The target is a DUF433 domain-containing protein from Nostocales.

Target sequence: MTLKELEQQLLALSPGEKLQAIHLLAQSLGNHWQGIEKTPRVSGGEACIAKTRIPVWVLVEARRLGYSDADLLTSYPTITATDLANAWVYAEAHPDEIELAIERNEVA

Starting nanobody, numbered sequentially along its chain: EVQLVESGGGVVQPGGSLRLSCAASGFYTILHAFYWYRQAAGIERELIASIKHFSRTYYVDSVKGRFTISRDNSENTMYLQMNSLRAEDTGLYYCTARRLLFGGRYSRRKTRYWGQGTLVTVSS

The two are predicted to dock like this:
């Protein structure tokens, strides 16, 4: 079965079903997330934008504080819009991990 | 552990300029509001400038137009540019931080932290 064969069915999904399908597909990719790395000595091994020290959880928390993608790119000029998109896909697939990271870092 | 380290103080003549730095470690500055205080001899610490997320700034009247607070979230550092310095600006300068939470609230936990400060002397 090819993606071409599924295209009509995927596009016919409701907005909620499309989000669920995105989540399922992201989960099926396992530990190989595009543009996101966990490196033991970088930010305590937390998921970060690849080749940076910018954790996904920081971006999620900043978004909750009202930062837009443009605001984030201004604050972190070394990352791209693609990096942010990868971070958002990762966060949606790993909500418990991200919330735990946020909670762990509130002590500061 | 959370640390804020002030630097950039020194001796300068009236009318001169200095740039103070506040380097953060143990947390990410994009998630915090920052404050500069100063303390002259025999006087309580006074808030002189603050910056919340983005560029929401506040200045007391005595420094407005002369001092500029800014941040560089990619370096986890904030700054106070001090121009047109006066003898009354002499004092020990401190930076502090508070974690911003969802809904515009502040953490009540110990994210507010005082370093040793950096000394600014305006010698006439």
């Amino acid at each position: 079965m090819t993606l071409k064969e599924l295209e009509q069915q995927l596009l016919a999904l409701s907005p909620g079903e499309k989000l669920q399908a995105i989540h399922l597909l992201a989960q099926s990719l396992g530990n190989h997330w595009q543009g996101i790395e966990k490196t033991p000595r970088v930010s305590g091994g937390e998921a970060c934008i690849a080749k940076t020290r910018i954790p996904v959880w920081v971006l999620v928390e900043a978004r909750r504080l009202g930062y837009s993608d443009a605001d984030l790119l201004t604050s972190y000029p070394t990352i791209t819009a693609t990096d942010l998109a990868n971070a958002w896909v990762y966060a949606e697939a790993h909500p418990d991990e991200i919330e735990l990271a946020i909670e762990r870092n509130e002590v500061a | 552990e959370v640390q804020l380290v002030e630097s950039g103080g020194g001796v300068v003549q009236p009318g001169g300029s200095l740039r103070l730095s506040c380097a953060a470690s143990g947390f990410y500055t994009i998630l915090h509001a920052f404050y500069w205080y100063r303390q002259a001899a025999g006087i309580e610490r006074e808030l002189i400038a603050s910056i919340k997320h983005f560029s929401r700034t506040y200045y007391v009247d005595s420094v407005k137009g002369r001092f500029t607070i800014s941040r560089d979230n990619s370096e986890n550092t904030m700054y106070l540019q001090m121009n047109s310095l006066r003898a009354e600006d002499t004092g020990l300068y401190y930076c502090t931080a508070r974690r911003l939470l969802f809904g515009g609230r502040y953490s009540r936990r110990k994210t507010r932290y005082w370093g040793q400060g950096t000394l600014v002397t305006v010698s006439s």

All structures and changes in binding described here are computed predictions, not laboratory measurements.

## Round 1: Y28M

What happens when Y28M replaces a tyrosine in the binder's CDR1 loop with flexible methionine?

Prediction: A large loss, so the starting design remains the incumbent. Tyr28 hydrogen-bonds to target Ser43 and rests against target Pro55, Trp57 and Val58. With methionine, the binder cannot be placed reliably. Methionine is hydrophobic but has neither ring nor hydroxyl, which suggests that a greasy side chain alone is not enough here.

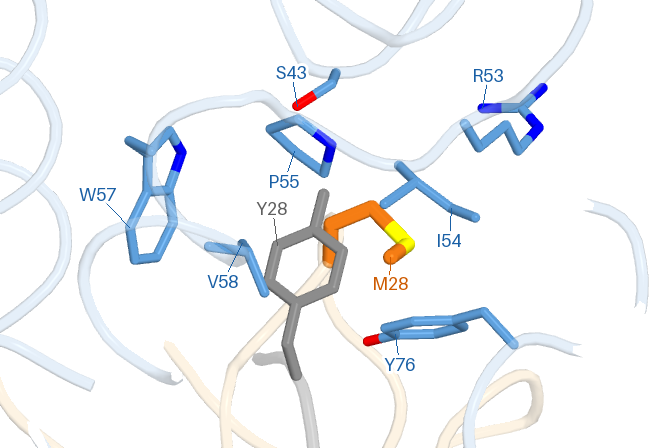
Y28M, with the old side chain gray, the new one orange and target residues, including Ser43, Pro55, Trp57 and Val58, blue. The close-ups each come from a single predicted structure, whose polar contacts are dashed; the discussion ignores those that don't recur across predictions.

## Round 2: L100S

How does the binder respond to L100S, which puts a small polar residue in CDR3?

Prediction: It ranks about the same, and the incumbent stays. Leu100 touches target Leu65, and so does serine. In this design, leucine's extra hydrophobic bulk appears to add little.

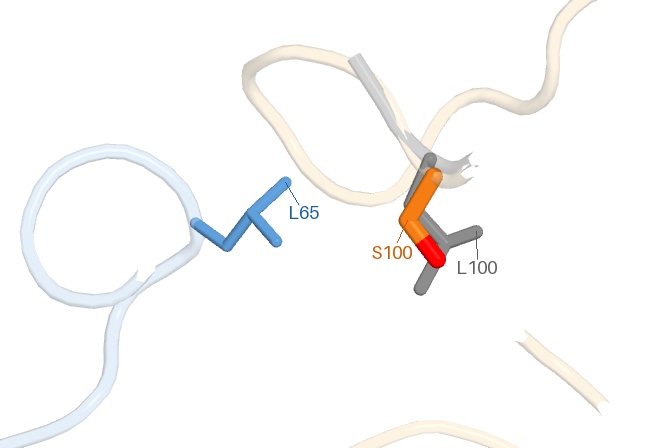
L100S beside target Leu65.

## Round 3: G26I and S107F

What comes of adding hydrophobic bulk with G26I in CDR1 and S107F in CDR3?

Prediction: Predicted affinity falls sharply, and neither mutation is kept. Gly26 has no consistent target contact, while Ser107 only grazes target Glu106. The variant has no dependable binding position. Isoleucine may restrict a backbone that needs glycine's freedom, or phenylalanine may fit poorly beside an acidic residue, but the two effects cannot be separated.

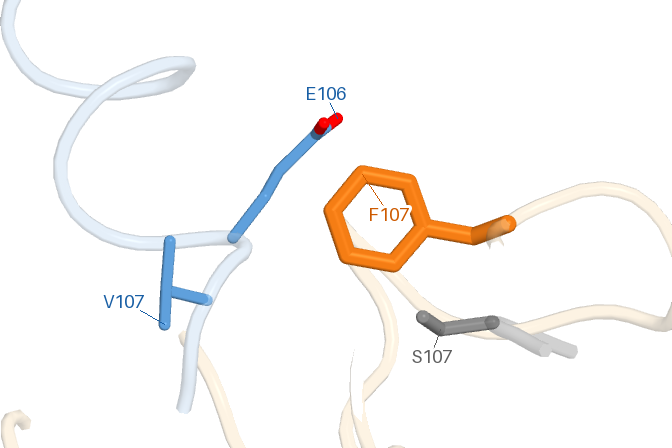
S107F near target Glu106 and Val107.

## Round 4: R109D and K110F

Does it matter if R109D and K110F replace two positive CDR3 residues with an acid and an aromatic ring?

Prediction: Predicted affinity is essentially unchanged, so the incumbent stands. Arg109 brushes target Glu106 and Val107, whereas Lys110 and both replacements make no lasting contact. Elsewhere, binder Ile30 trades target Ala62 for Ser75, and binder Ser74 and Phe102 lose contact with target Tyr76 and Arg64, respectively. The two positive charges seem dispensable at this stage.

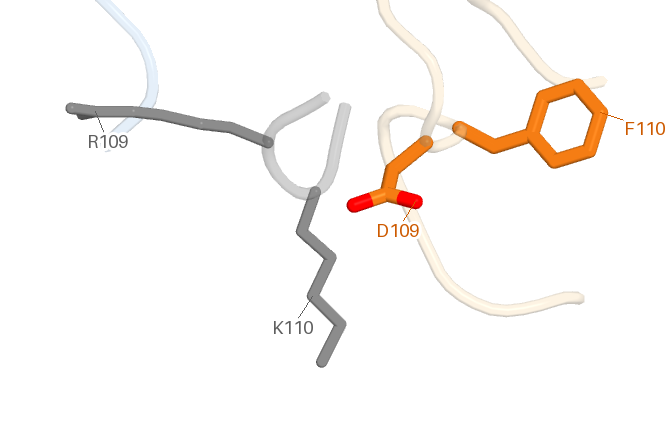
R109D and K110F, with no target residue near enough to draw.

## Round 5: L100I

What does L100I do by moving the branch of this CDR3 side chain closer to the backbone?

Prediction: There is no appreciable change in rank, and Leu100 stays. Isoleucine meets target Leu65 as leucine does, so this contact appears to tolerate either shape.

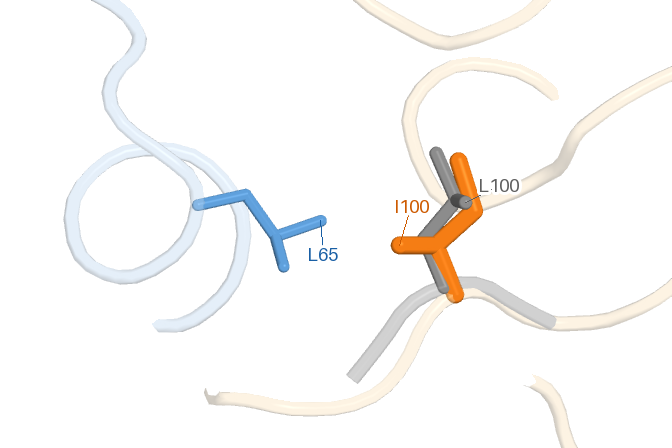
L100I next to target Leu65.

## Round 6: F54L

How does F54L, which exchanges an aromatic ring in CDR2 for a smaller aliphatic group, affect the design?

Prediction: Predicted affinity rises, making this variant the incumbent. Leu54 keeps phenylalanine's contacts with target Gly66 and Tyr67 and adds a hydrogen bond from its own backbone to Tyr67. Neighbouring binder His53 now lies against target Leu65 and hydrogen-bonds to its backbone. The smaller side chain may let CDR2 settle more closely against this target loop while preserving hydrophobic contact.

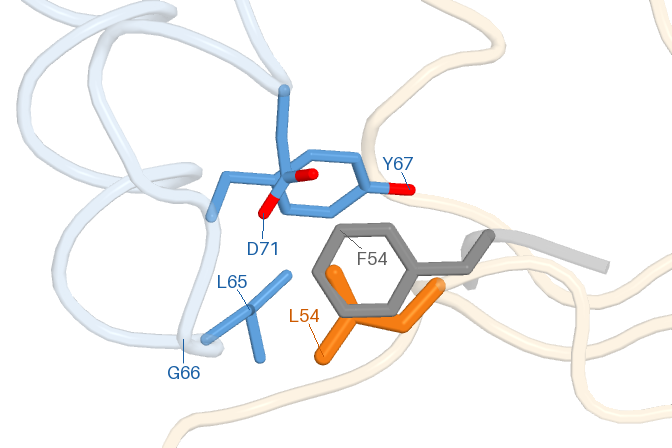
F54L with target Leu65, Gly66, Tyr67 and Asp71.

## Round 7: L31I and F102E

What follows from pairing L31I in CDR1 with F102E in CDR3?

Prediction: The pair ranks far worse than the incumbent and is dropped. Leu31 nestles among Trp57, Val58, Glu61 and Ala62 on a target helix, and Phe102 leans on target Arg64. The variant docks differently, with Ile31 making only a backbone hydrogen bond to target Tyr67 and Glu102 finding no steady partner. Isoleucine's branch near the backbone may fit the helix poorly, though losing the ring at 102 could also contribute.

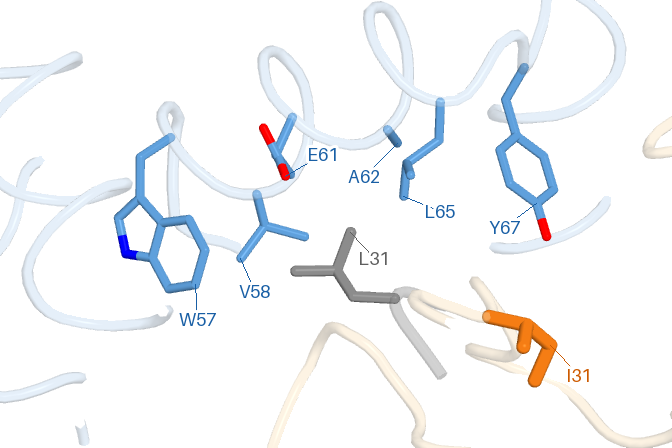
L31I with target Trp57, Val58, Glu61, Ala62, Leu65 and Tyr67.

## Round 8: Y28G

What is the effect of Y28G, which leaves this CDR1 position without a side chain?

Prediction: Predicted affinity decreases steeply, and Tyr28 is retained. No trustworthy arrangement of the complex emerges. Glycine can neither reproduce tyrosine's hydrogen bond to target Ser43 nor cover target Pro55, Trp57 and Val58, and it may also loosen the loop.

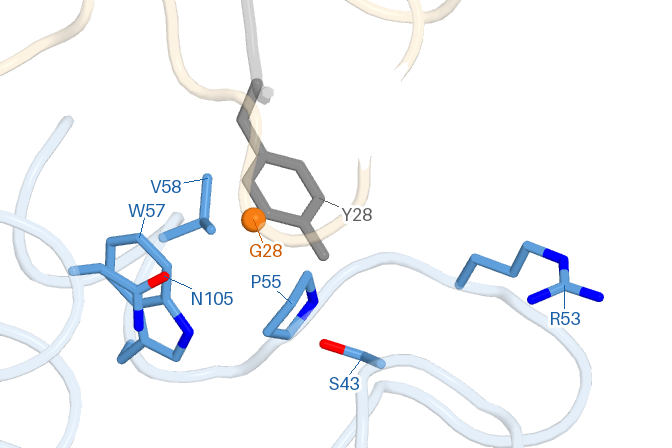
Y28G near target Ser43, Pro55, Trp57 and Val58.

## Round 9: Y28V

How does Y28V fare, with a compact hydrophobic residue at the same site?

Prediction: A large predicted loss leaves the incumbent in place. Once more, the binder's position on the target is uncertain. Valine has no hydroxyl for target Ser43 and is probably too short to span the nonpolar patch that tyrosine's ring covers.

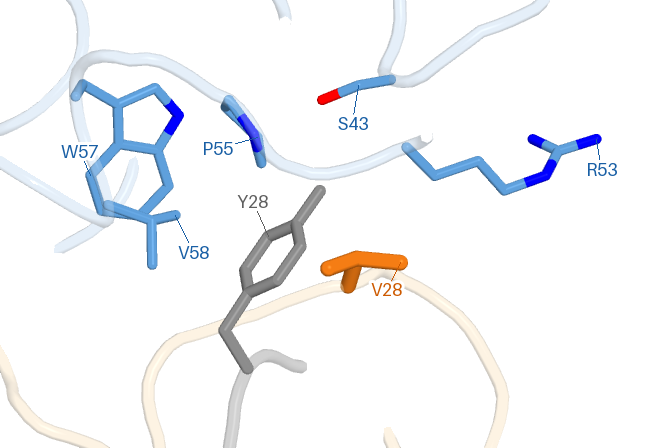
Y28V with target Ser43, Arg53, Pro55, Trp57 and Val58.

## Round 10: L31T and L54Q

What if two binder leucines become polar, through L31T in CDR1 and L54Q in CDR2?

Prediction: The variant ranks far worse, so both leucines stay. Thr31 touches target Glu61 and Leu65 but gives up leucine's contacts with Trp57, Val58 and Ala62. Gln54 preserves the contacts of Leu54 and adds a hydrogen bond to the backbone of target Gly66, while binder Leu101 loses touch with target Glu106. Lost hydrophobic packing at 31 is a plausible cause, although neither mutation is tested alone.

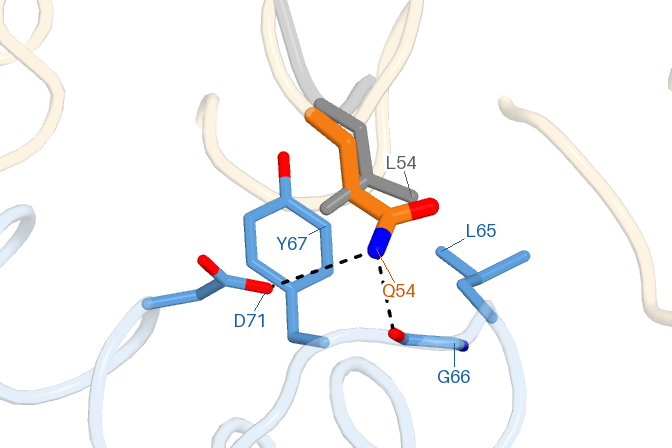
L54Q beside target Leu65, Gly66, Tyr67 and Asp71.

## Round 11: L31I and L54Y

Where does the design rank when L31I in CDR1 comes with L54Y in CDR2?

Prediction: Far worse than the incumbent, which is kept. The binder adopts a different pose. Ile31 exchanges leucine's helix contacts for a backbone hydrogen bond to target Tyr67, and Tyr54 has no stable hold on target Gly66 or Tyr67. Both variants containing L31I shift the binder, which casts suspicion on that mutation without isolating it.

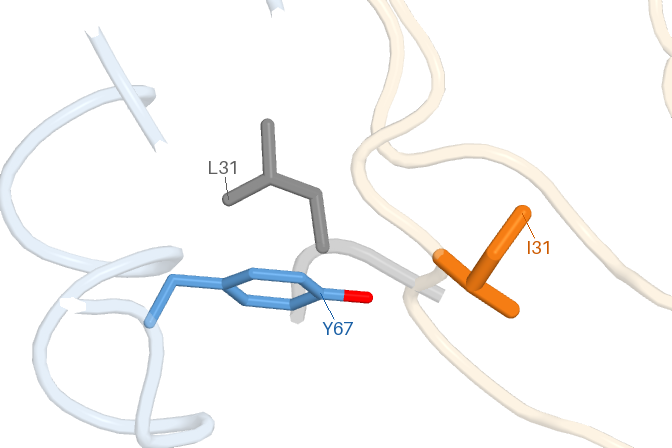
L31I shown with target Tyr67.

## Round 12: L54N

What does L54N, which places a short polar amide in CDR2, do on its own?

Prediction: Predicted affinity decreases, and Leu54 remains. Asparagine loses leucine's contacts with target Gly66 and Tyr67. In CDR1, Ile30 parts from target Ala62, and Leu31 from target Trp57 and Val58. New contacts from binder Ile30, His53 and Asn73 to target Ser75, Tyr67 and Tyr76, respectively, do not compensate. Packing at 54 may therefore help seat CDR1 as well.

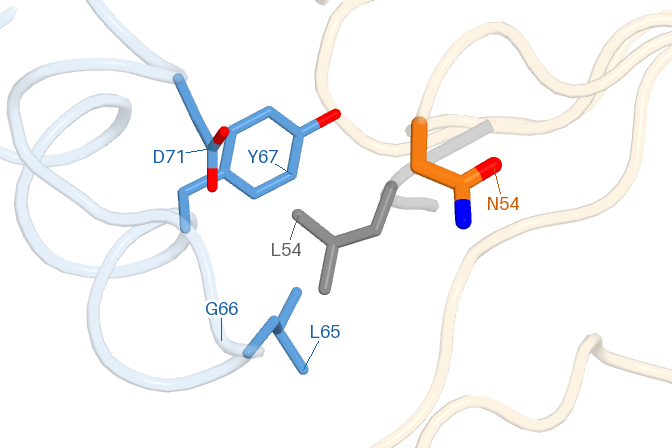
L54N near target Leu65, Gly66, Tyr67 and Asp71.

## Round 13: H32Y and T111P

What results when H32Y puts a larger ring in CDR1 and T111P puts proline in CDR3?

Prediction: A predicted gain, and both mutations join F54L in the new incumbent. Neither position contacts the target consistently, before or after. Binder Arg109 gains contact with target Glu106, while binder His53 loses its hydrogen bond to the backbone of target Leu65. These contacts do not clearly explain the gain. Proline might stiffen CDR3, or tyrosine might support the loops internally, but neither can take sole credit.

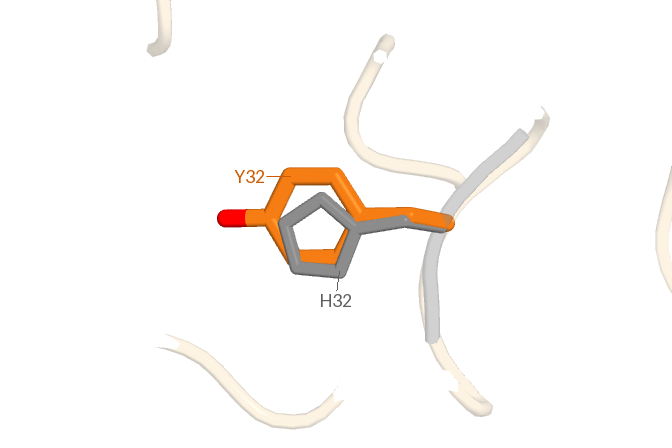
H32Y, with no target residue close enough to show.

## Round 14: F102P

How does F102P, which brings another proline into CDR3, compare with the incumbent?

Prediction: Predicted affinity holds level, and the mutation is not adopted. Proline lies against target Arg64 as phenylalanine does, suggesting that this contact does not require an aromatic ring.

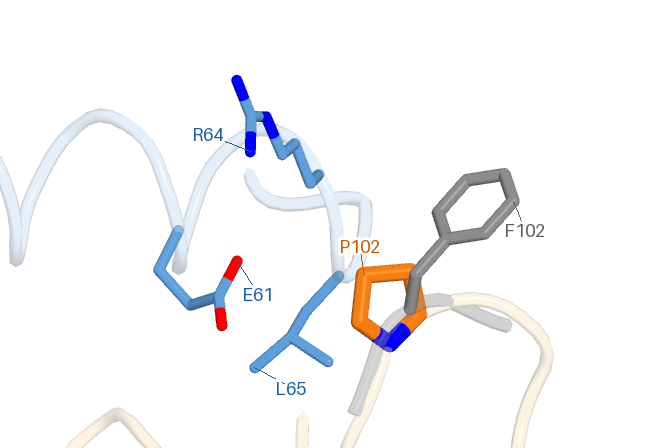
F102P with target Glu61, Arg64 and Leu65.

## Round 15: L100S

What does L100S do in CDR3 now that the binder carries F54L, H32Y and T111P?

Prediction: Predicted affinity falls, so Leu100 is kept. Both residues still touch target Leu65, and the contacts do not explain why a mutation that is neutral in round 2 is costly here. The intervening mutations may make the loop more dependent on leucine. Tolerance in one design need not carry over to the next.

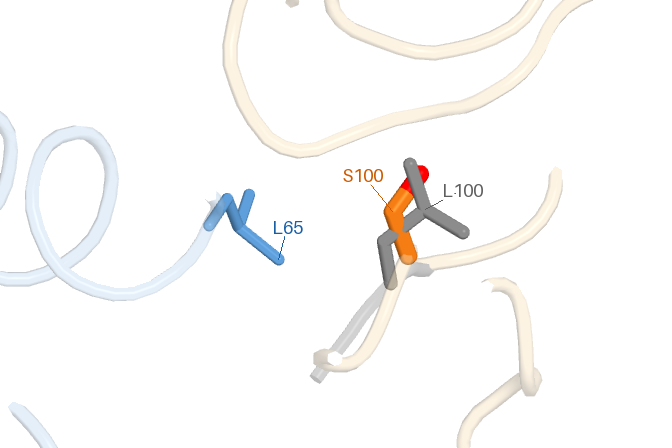
L100S alongside target Leu65.

## Round 16: Y28P and H53V

What happens when Y28P in CDR1 is combined with H53V in CDR2?

Prediction: The variant ranks worse, and the incumbent stands. Of tyrosine's target partners, Pro28 keeps only Val58, while Val53 retains histidine's contacts with target Leu65 and Tyr67. The backbone hydrogen bond to Tyr67 passes from binder Leu54 to Ile30. Binder Leu31 and Asn73 gain packing against target Leu65 and Ser75, respectively, and binder Ser74 leaves target Tyr76. Losing tyrosine's contacts probably hurts, but it is unclear which mutation makes this loss milder than the others at 28.

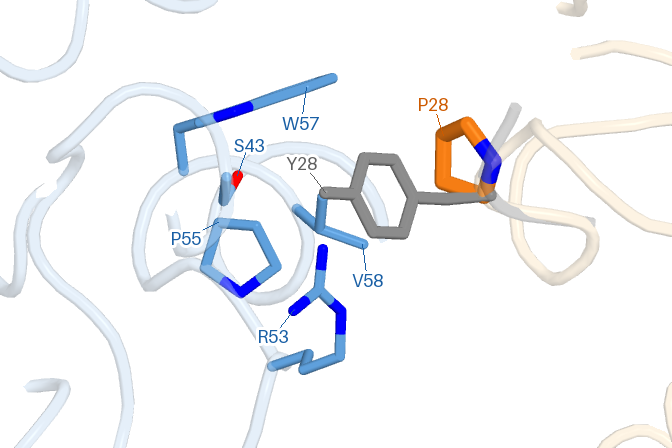
Y28P with target Ser43, Arg53, Pro55, Trp57 and Val58.

## The resulting design

The best design comes from round 13 and carries H32Y, F54L and T111P. It ranks far better than the starting nanobody, and its interface is predicted with confidence.

Final sequence: EVQLVESGGGVVQPGGSLRLSCAASGFYTILYAFYWYRQAAGIERELIASIKHLSRTYYVDSVKGRFTISRDNSENTMYLQMNSLRAEDTGLYYCTARRLLFGGRYSRRKPRYWGQGTLVTVSS

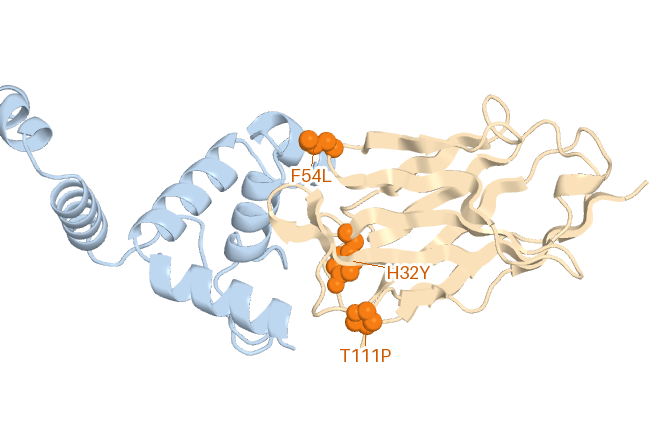
The whole final complex, with the target pale blue, the binder pale orange and the side chains that differ from the start as orange spheres.

## What does this target want from a binder?

The predictions favor a CDR1 that covers the target's nonpolar surface. Binder Tyr28 supplies a ring for target Pro55, Trp57 and Val58 and a hydroxyl for Ser43. Binder Leu31 fits against the helix, and Ile30 touches target Ala62, Tyr67 and Tyr76. In CDR2, leucine at 54 suits target Gly66 and Tyr67 better than phenylalanine or asparagine does.

Polar contacts surround this core in the final model. Framework Asn73 and Ser74 hydrogen-bond to target Ser75, and CDR3 Arg99 and Arg109 form salt bridges with target Glu61 and Glu103, although none of these is tested alone. Binder Leu101, Ser107, Arg109 and Lys110 gather around target Glu106. The predictions also favor keeping leucine at 100 and the Tyr32 and Pro111 pair, while position 102 accepts proline.

They disfavor replacing Tyr28, putting asparagine at 54 and combining G26I with S107F. Changes at Leu31 also look risky, even to isoleucine, though that evidence comes entirely from paired mutations.